User: The target is the bacterial flagellar biosynthesis repressor FlbT: MALKVELKPHEKILIGECVITNGDQRTRFIVEGSAPILREKDIMTLERADTPAKRIYFAVQLMYTSRDPRAHHDAYFSLIRDIVQAAPSAWPHVEIINNHILTGELYKALKQVQKLISYEQDLLADAARD
The starting minibinder is: SARRRFLRYLRRLRRLARRLRRAARALRRSGRMSREAAHDVILFLLHVELHVNHIIREVERGEGDLGEEVREVRGHARKLRRLQRALRRMAR
All structures and effects on binding here are computed predictions, not measurements.

What does R35Y/D40N/E72Q do to the binder?

Expert: It is predicted to be very harmful. The binder's Arg35 only grazes target Pro88, and tyrosine loses that touch. Asn40 now brushes target Arg81, Gln72 grazes target Arg70 as glutamate did, and binder His54 gains a hydrogen bond to Arg70. These small changes don't explain the drop, though removing two acids near target arginines may contribute. The starting design remains the parent, on which the next step builds.

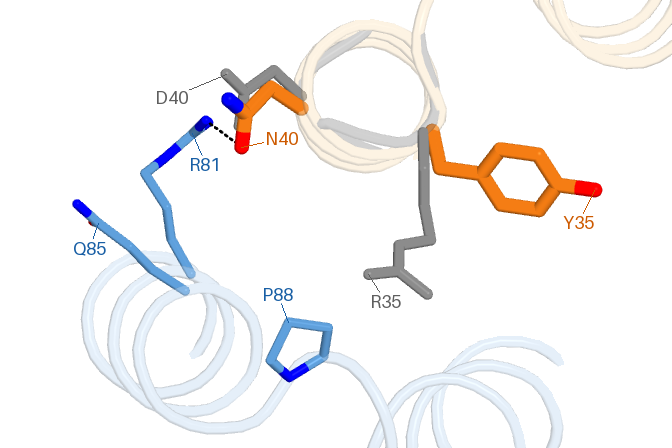
R35Y and D40N near target Arg81, Gln85 and Pro88, with old side chains gray, new ones orange and target residues blue. Only one of the repeated predictions is pictured each time, with dashes for its possible hydrogen bonds; the description keeps to bonds found in a majority of the models.

User: What about E49I/V70R?

Expert: This is also predicted to be very harmful, and the binder has no reliable placement. In the parent, Glu49 on helix 2 lies against target Leu102, while Val70 on helix 3 has no lasting target contact. Branched isoleucine may fit poorly, or arginine may disturb the binder's own fold. Neither is kept.

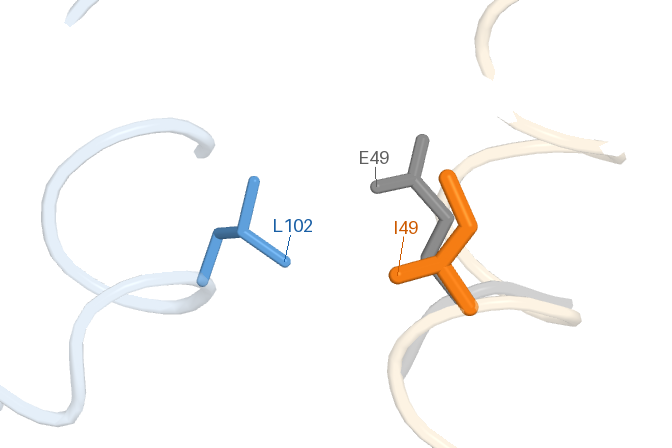
E49I beside target Leu102.

User: And L43I/L46V/N53R?

Expert: That step is predicted to be helpful. All three sit on binder helix 2. Ile43 keeps leucine's contacts with target Ile80, Arg81 and Trp91. Val46 still meets target Phe77 and Asn98 and adds Leu102. Where Asn53 only skimmed Leu102, the longer Arg53 hydrogen-bonds to the target backbone at Ile101 and Leu102. Binder Glu58 also gains a salt bridge to target Arg70. The new bonds plausibly help, but no mutation is isolated. This becomes the parent.

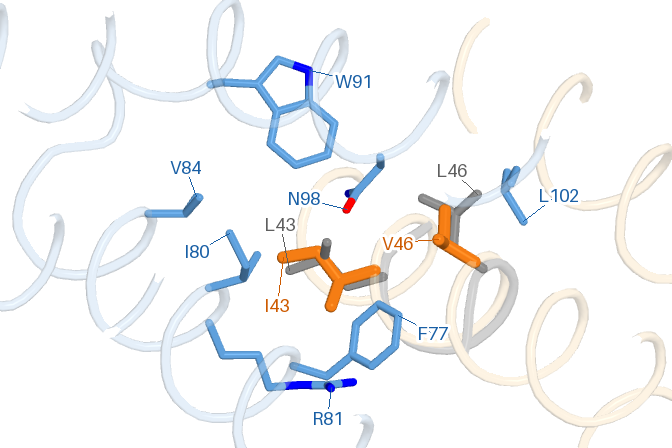
L43I and L46V among target Phe77, Ile80, Arg81, Trp91, Asn98 and Leu102.

User: How does I43Q/E49L/E72R fare?

Expert: The trio is predicted to be severely harmful, leaving no dependable pose. Glutamine puts a polar group where binder Ile43 meets the target's hydrophobic Ile80 and Trp91. Binder Glu72 forms a salt bridge with target Arg70 in this parent, so arginine would turn attraction into repulsion. Glu49, against target Leu102, is replaced too. Any of these could be responsible, and the parent stays.

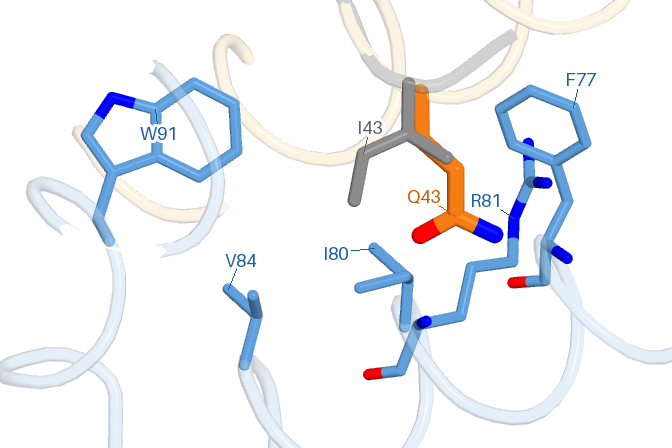
I43Q, laid onto the parent's pose, near target Phe77, Ile80, Arg81, Val84 and Trp91.

User: What happens with E36S/E58Y?

Expert: It is predicted to be harmless, with no real gain. Binder position 36 has no stable target contact with either side chain. Tyr58 gives up glutamate's salt bridge to target Arg70, which suggests that this particular bridge is dispensable. The pair is not carried forward.

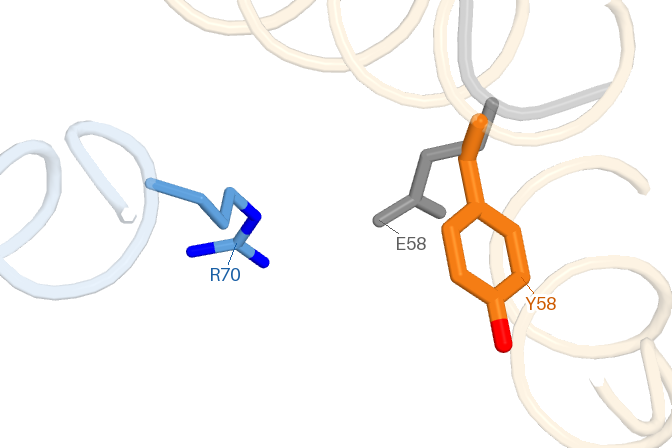
E58Y near target Arg70.

User: And F44L/E72M?

Expert: These are predicted to be very harmful, and no convincing complex forms. Binder Phe44 only brushes target Arg81, so there is little contact to lose. Methionine at 72 has no charge to pair with target Arg70, making it the likelier cause, although the leucine cannot be cleared. The parent is unchanged.

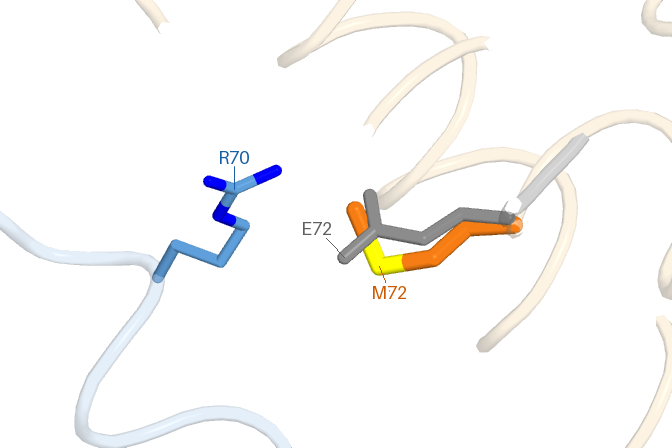
E72M, laid onto the parent's pose, beside target Arg70.

User: What does E49A/R53K/E72M give?

Expert: The combination is predicted to be strongly harmful, again without a trustworthy pose. Alanine removes most of the binder side chain lying against target Leu102. Lysine keeps Arg53's charge but has fewer donors for the target backbone at Ile101 and Leu102. Met72 again cannot pair with target Arg70. Their effects can't be separated, and all are dropped.

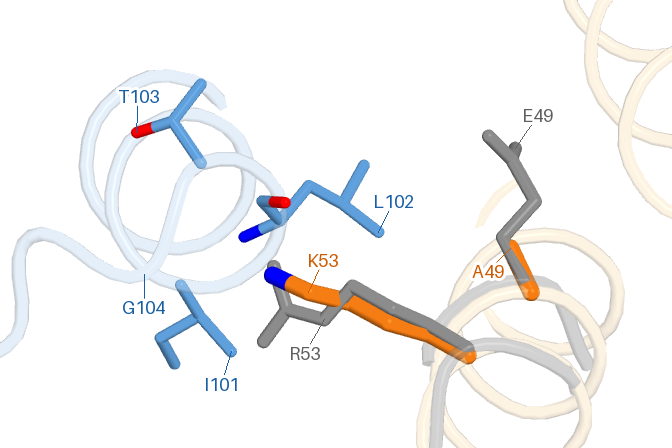
R53K and E49A, laid onto the parent's pose, near target Ile101, Leu102, Thr103 and Gly104.

User: What about I43L/F44T?

Expert: This pair is predicted to be helpful. The restored binder Leu43 touches target Ile80, Arg81 and Trp91, just as isoleucine did. Thr44 hydrogen-bonds to Arg81, which phenylalanine only grazed, and binder Asp40 gains a backbone hydrogen bond to the same arginine. Binder Arg53 loses its bond to target Ile101. A small hydroxyl-bearing side chain probably suits Arg81 better than an aromatic ring, though leucine may contribute too. This is the new parent.

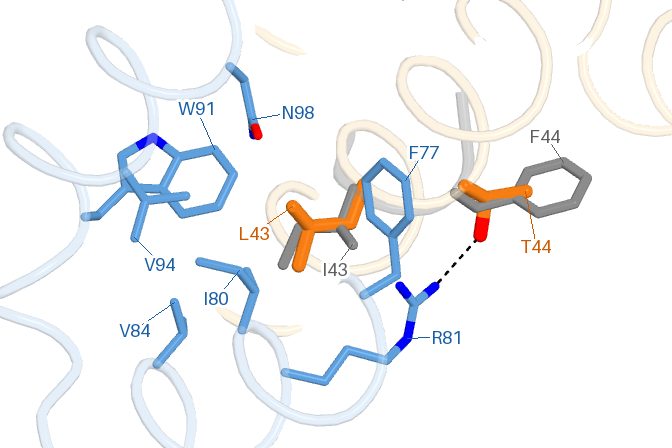
I43L and F44T near target Phe77, Ile80, Arg81, Val84 and Trp91.

User: And D40N/R53Y?

Expert: They are predicted to be harmless, scarcely differing from the parent. Binder Asn40 keeps the backbone bond to target Arg81 and replaces aspartate's salt bridge with a hydrogen bond. Tyr53 loses arginine's bond to the target's Leu102 backbone and just skims Leu102 and Gly104. Binder Arg14 picks up a bond to that backbone, perhaps compensating. The parent is retained.

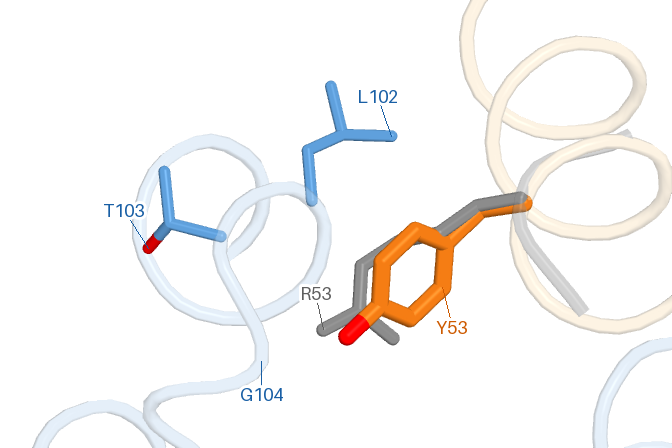
R53Y near target Leu102, Thr103 and Gly104.

User: How does R35L/E72F do?

Expert: It is predicted to be very harmful. The binder shifts on the target, and neither new side chain holds a contact. Arg35's touch on target Pro88 was slight, but Glu72's salt bridge to target Arg70 goes, as does binder His51's hydrogen bond to it. Losing hold of Arg70 is the more plausible cause. Both mutations are discarded.

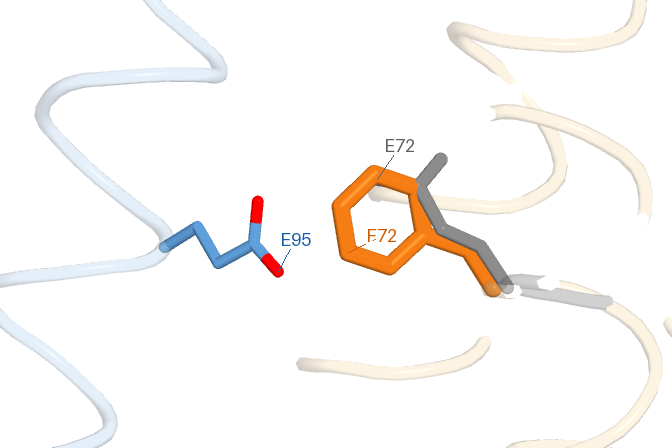
E72F, with the old binder laid onto the new pose and target Glu95 drawn.

User: What about R21G/H47Q?

Expert: This step is predicted to be severely harmful, with no credible binding pose. Binder His47 hydrogen-bonds to target Asp74 and rests against Phe77, and glutamine may not replace the ring in both roles. Arg21 only grazes target Leu102, but glycine could destabilize binder helix 1. Either may be the cause, and the parent stands.

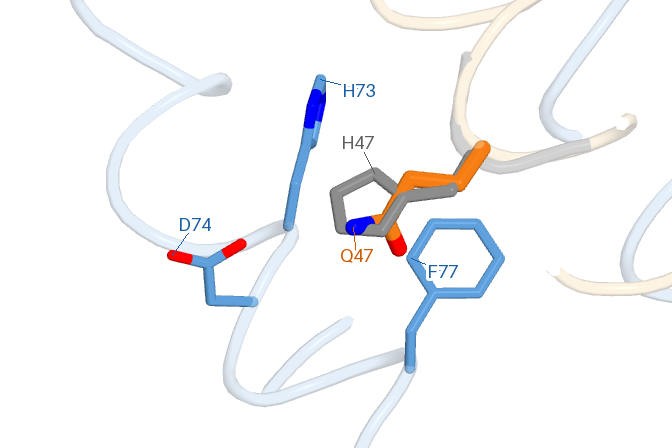
H47Q, laid onto the parent's pose, near target His73, Asp74 and Phe77.

User: And L43F/L50M/E72L?

Expert: Together they are predicted to be very harmful. Binder Phe43 keeps leucine's contacts and also reaches target Phe77, Val84 and Val94. However, Met50 loses target His73 while keeping Phe77 and Ile101, Leu72 cannot form the salt bridge to target Arg70, and binder Asp40 loses its backbone bond to target Arg81. The wider hydrophobic contact apparently doesn't offset these losses, so nothing is kept.

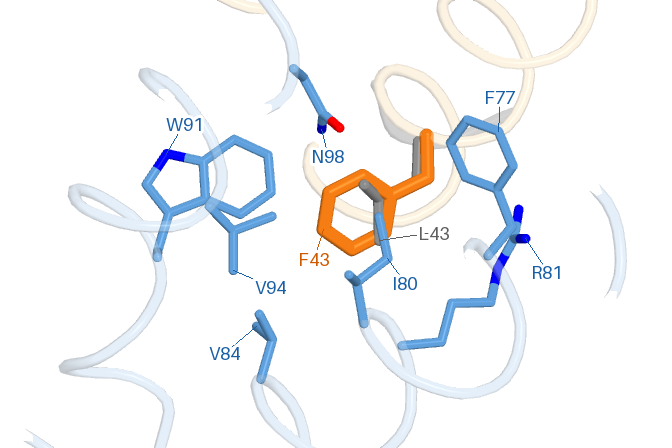
L43F among target Phe77, Ile80, Arg81, Val84, Trp91 and Val94.

User: What does R21M/D40E/I42Y do?

Expert: It is predicted to be harmful, though less drastically. Binder Tyr42 extends isoleucine's contact with target Trp91 to Glu95 and Asn98. Glu40 keeps the salt bridge to target Arg81 without the backbone bond, and Met21 no longer brushes target Leu102. Binder Arg53 regains its bond to target Ile101, but His39 leaves target Val84 and His51 loses its bond to target Arg70. The bulky tyrosine may nudge helix 2 out of place. The parent stays.

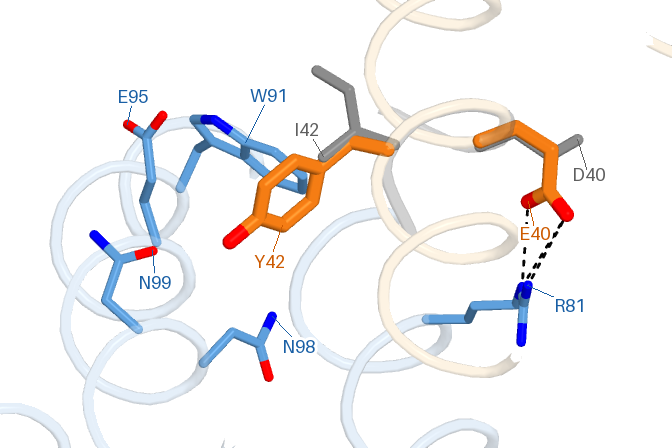
I42Y and D40E near target Arg81, Trp91, Glu95 and Asn98.

User: What about D40E/E72D?

Expert: This pair is predicted to be harmless. Binder Glu40 again keeps the salt bridge to target Arg81 and loses the backbone bond, so it is probably not the main problem in the previous step. The shorter Asp72 only grazes target Arg70, while binder Arg35 settles against target Pro88. Negative charge near Arg70 may therefore matter more than the exact bridge. With no gain, the parent is kept.

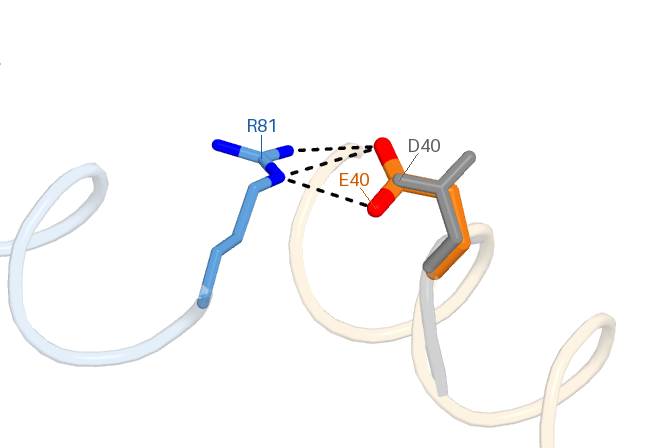
D40E beside target Arg81.

User: And H51D/E58Q?

Expert: That is predicted to be helpful. Binder His51 lay against target Arg70 and hydrogen-bonded to it. Asp51 still lies against Arg70 but bonds to target His73, and its negative charge may suit this basic spot. Position 58 only skims Arg70 in this parent, before and after the change. Asp51 is thus the likelier contributor, though it is not tested alone. Both are carried forward.

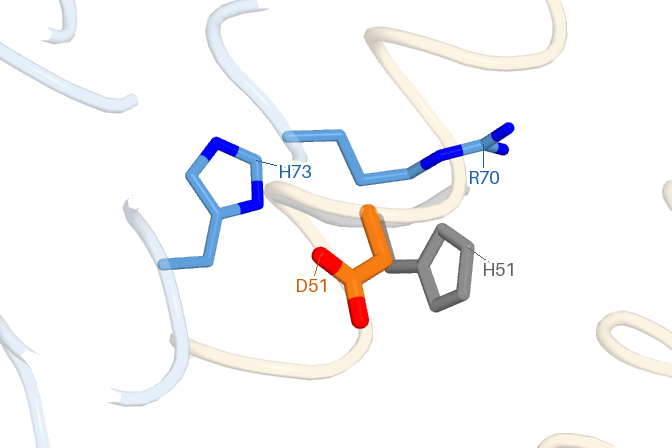
H51D beside target Arg70 and His73.

User: What happens with D40W/L43F?

Expert: The pair is predicted to be very harmful. Binder Trp40 spreads over target Arg81, Val84, Gln85 and Trp91 but gives up aspartate's polar bonds to Arg81. Phe43 adds target Phe77. Binder helix 1 gains contacts with target Glu95, Asn99 and Leu102, yet on helix 2, His39 leaves Val84, Ile42 leaves Trp91 and Thr44 loses its bond to Arg81. The large rings probably crowd out their neighbors. The parent stands.

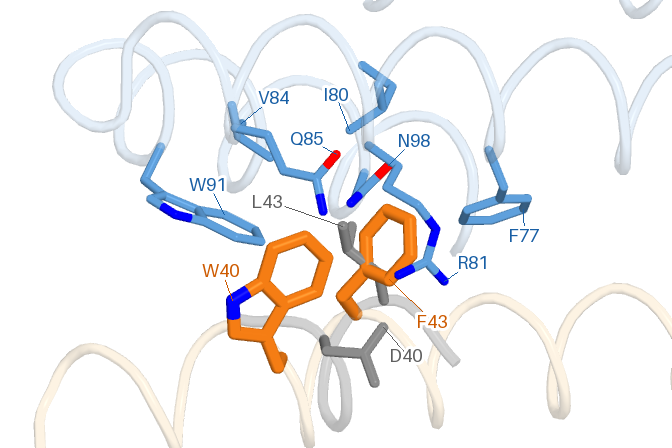
L43F and D40W near target Phe77, Ile80, Arg81, Val84, Gln85 and Trp91.

User: Which design comes out best overall?

Expert: The one carrying F44T/L46V/H51D/N53R/E58Q, which is predicted to be far better than the start and has a confidently modelled interface: SARRRFLRYLRRLRRLARRLRRAARALRRSGRMSREAAHDVILTLVHVELDVRHIIRQVERGEGDLGEEVREVRGHARKLRRLQRALRRMAR

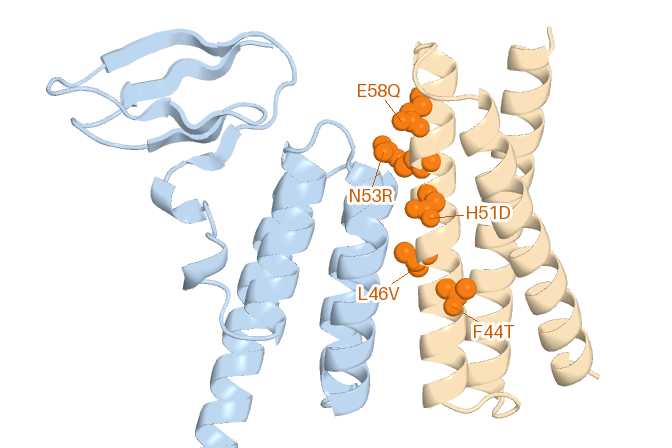
The final complex, with the target pale blue, the binder pale orange and side chains that differ from the start as orange spheres.

User: What does FlbT want from a binder?

Expert: The predictions favor a helix laying moderately sized hydrophobic side chains along the target's Phe77, Ile80, Trp91, Ile101 and Leu102. In the binder these are Ile42, leucine or isoleucine at 43, Val46 and Leu50. Beside them, binder His39 covers target Val84 and Trp91, and His47 joins Asp74 and Phe77.

Around this core, they favor polar partners. Target Arg81 takes binder Thr44 and an acid or amide at 40. The target's Pro69, Arg70 and His73 patch takes Asp51, His54 and an acid at 72. Binder Arg25 pairs with target Glu95, and Arg53 bonds to the Leu102 backbone, though tyrosine is tolerated there alongside Asn40. Binder positions 36 and 58 look permissive.

The predictions argue against large aromatics at binder positions 40, 42 and 43, which add contacts only in designs that fare worse. They also disfavor glutamine at 43 or 47, a hydrophobic replacement for Glu49 and, most consistently, losing the negative charge at 72. Each of those changes comes with other mutations, so these warnings remain inferences.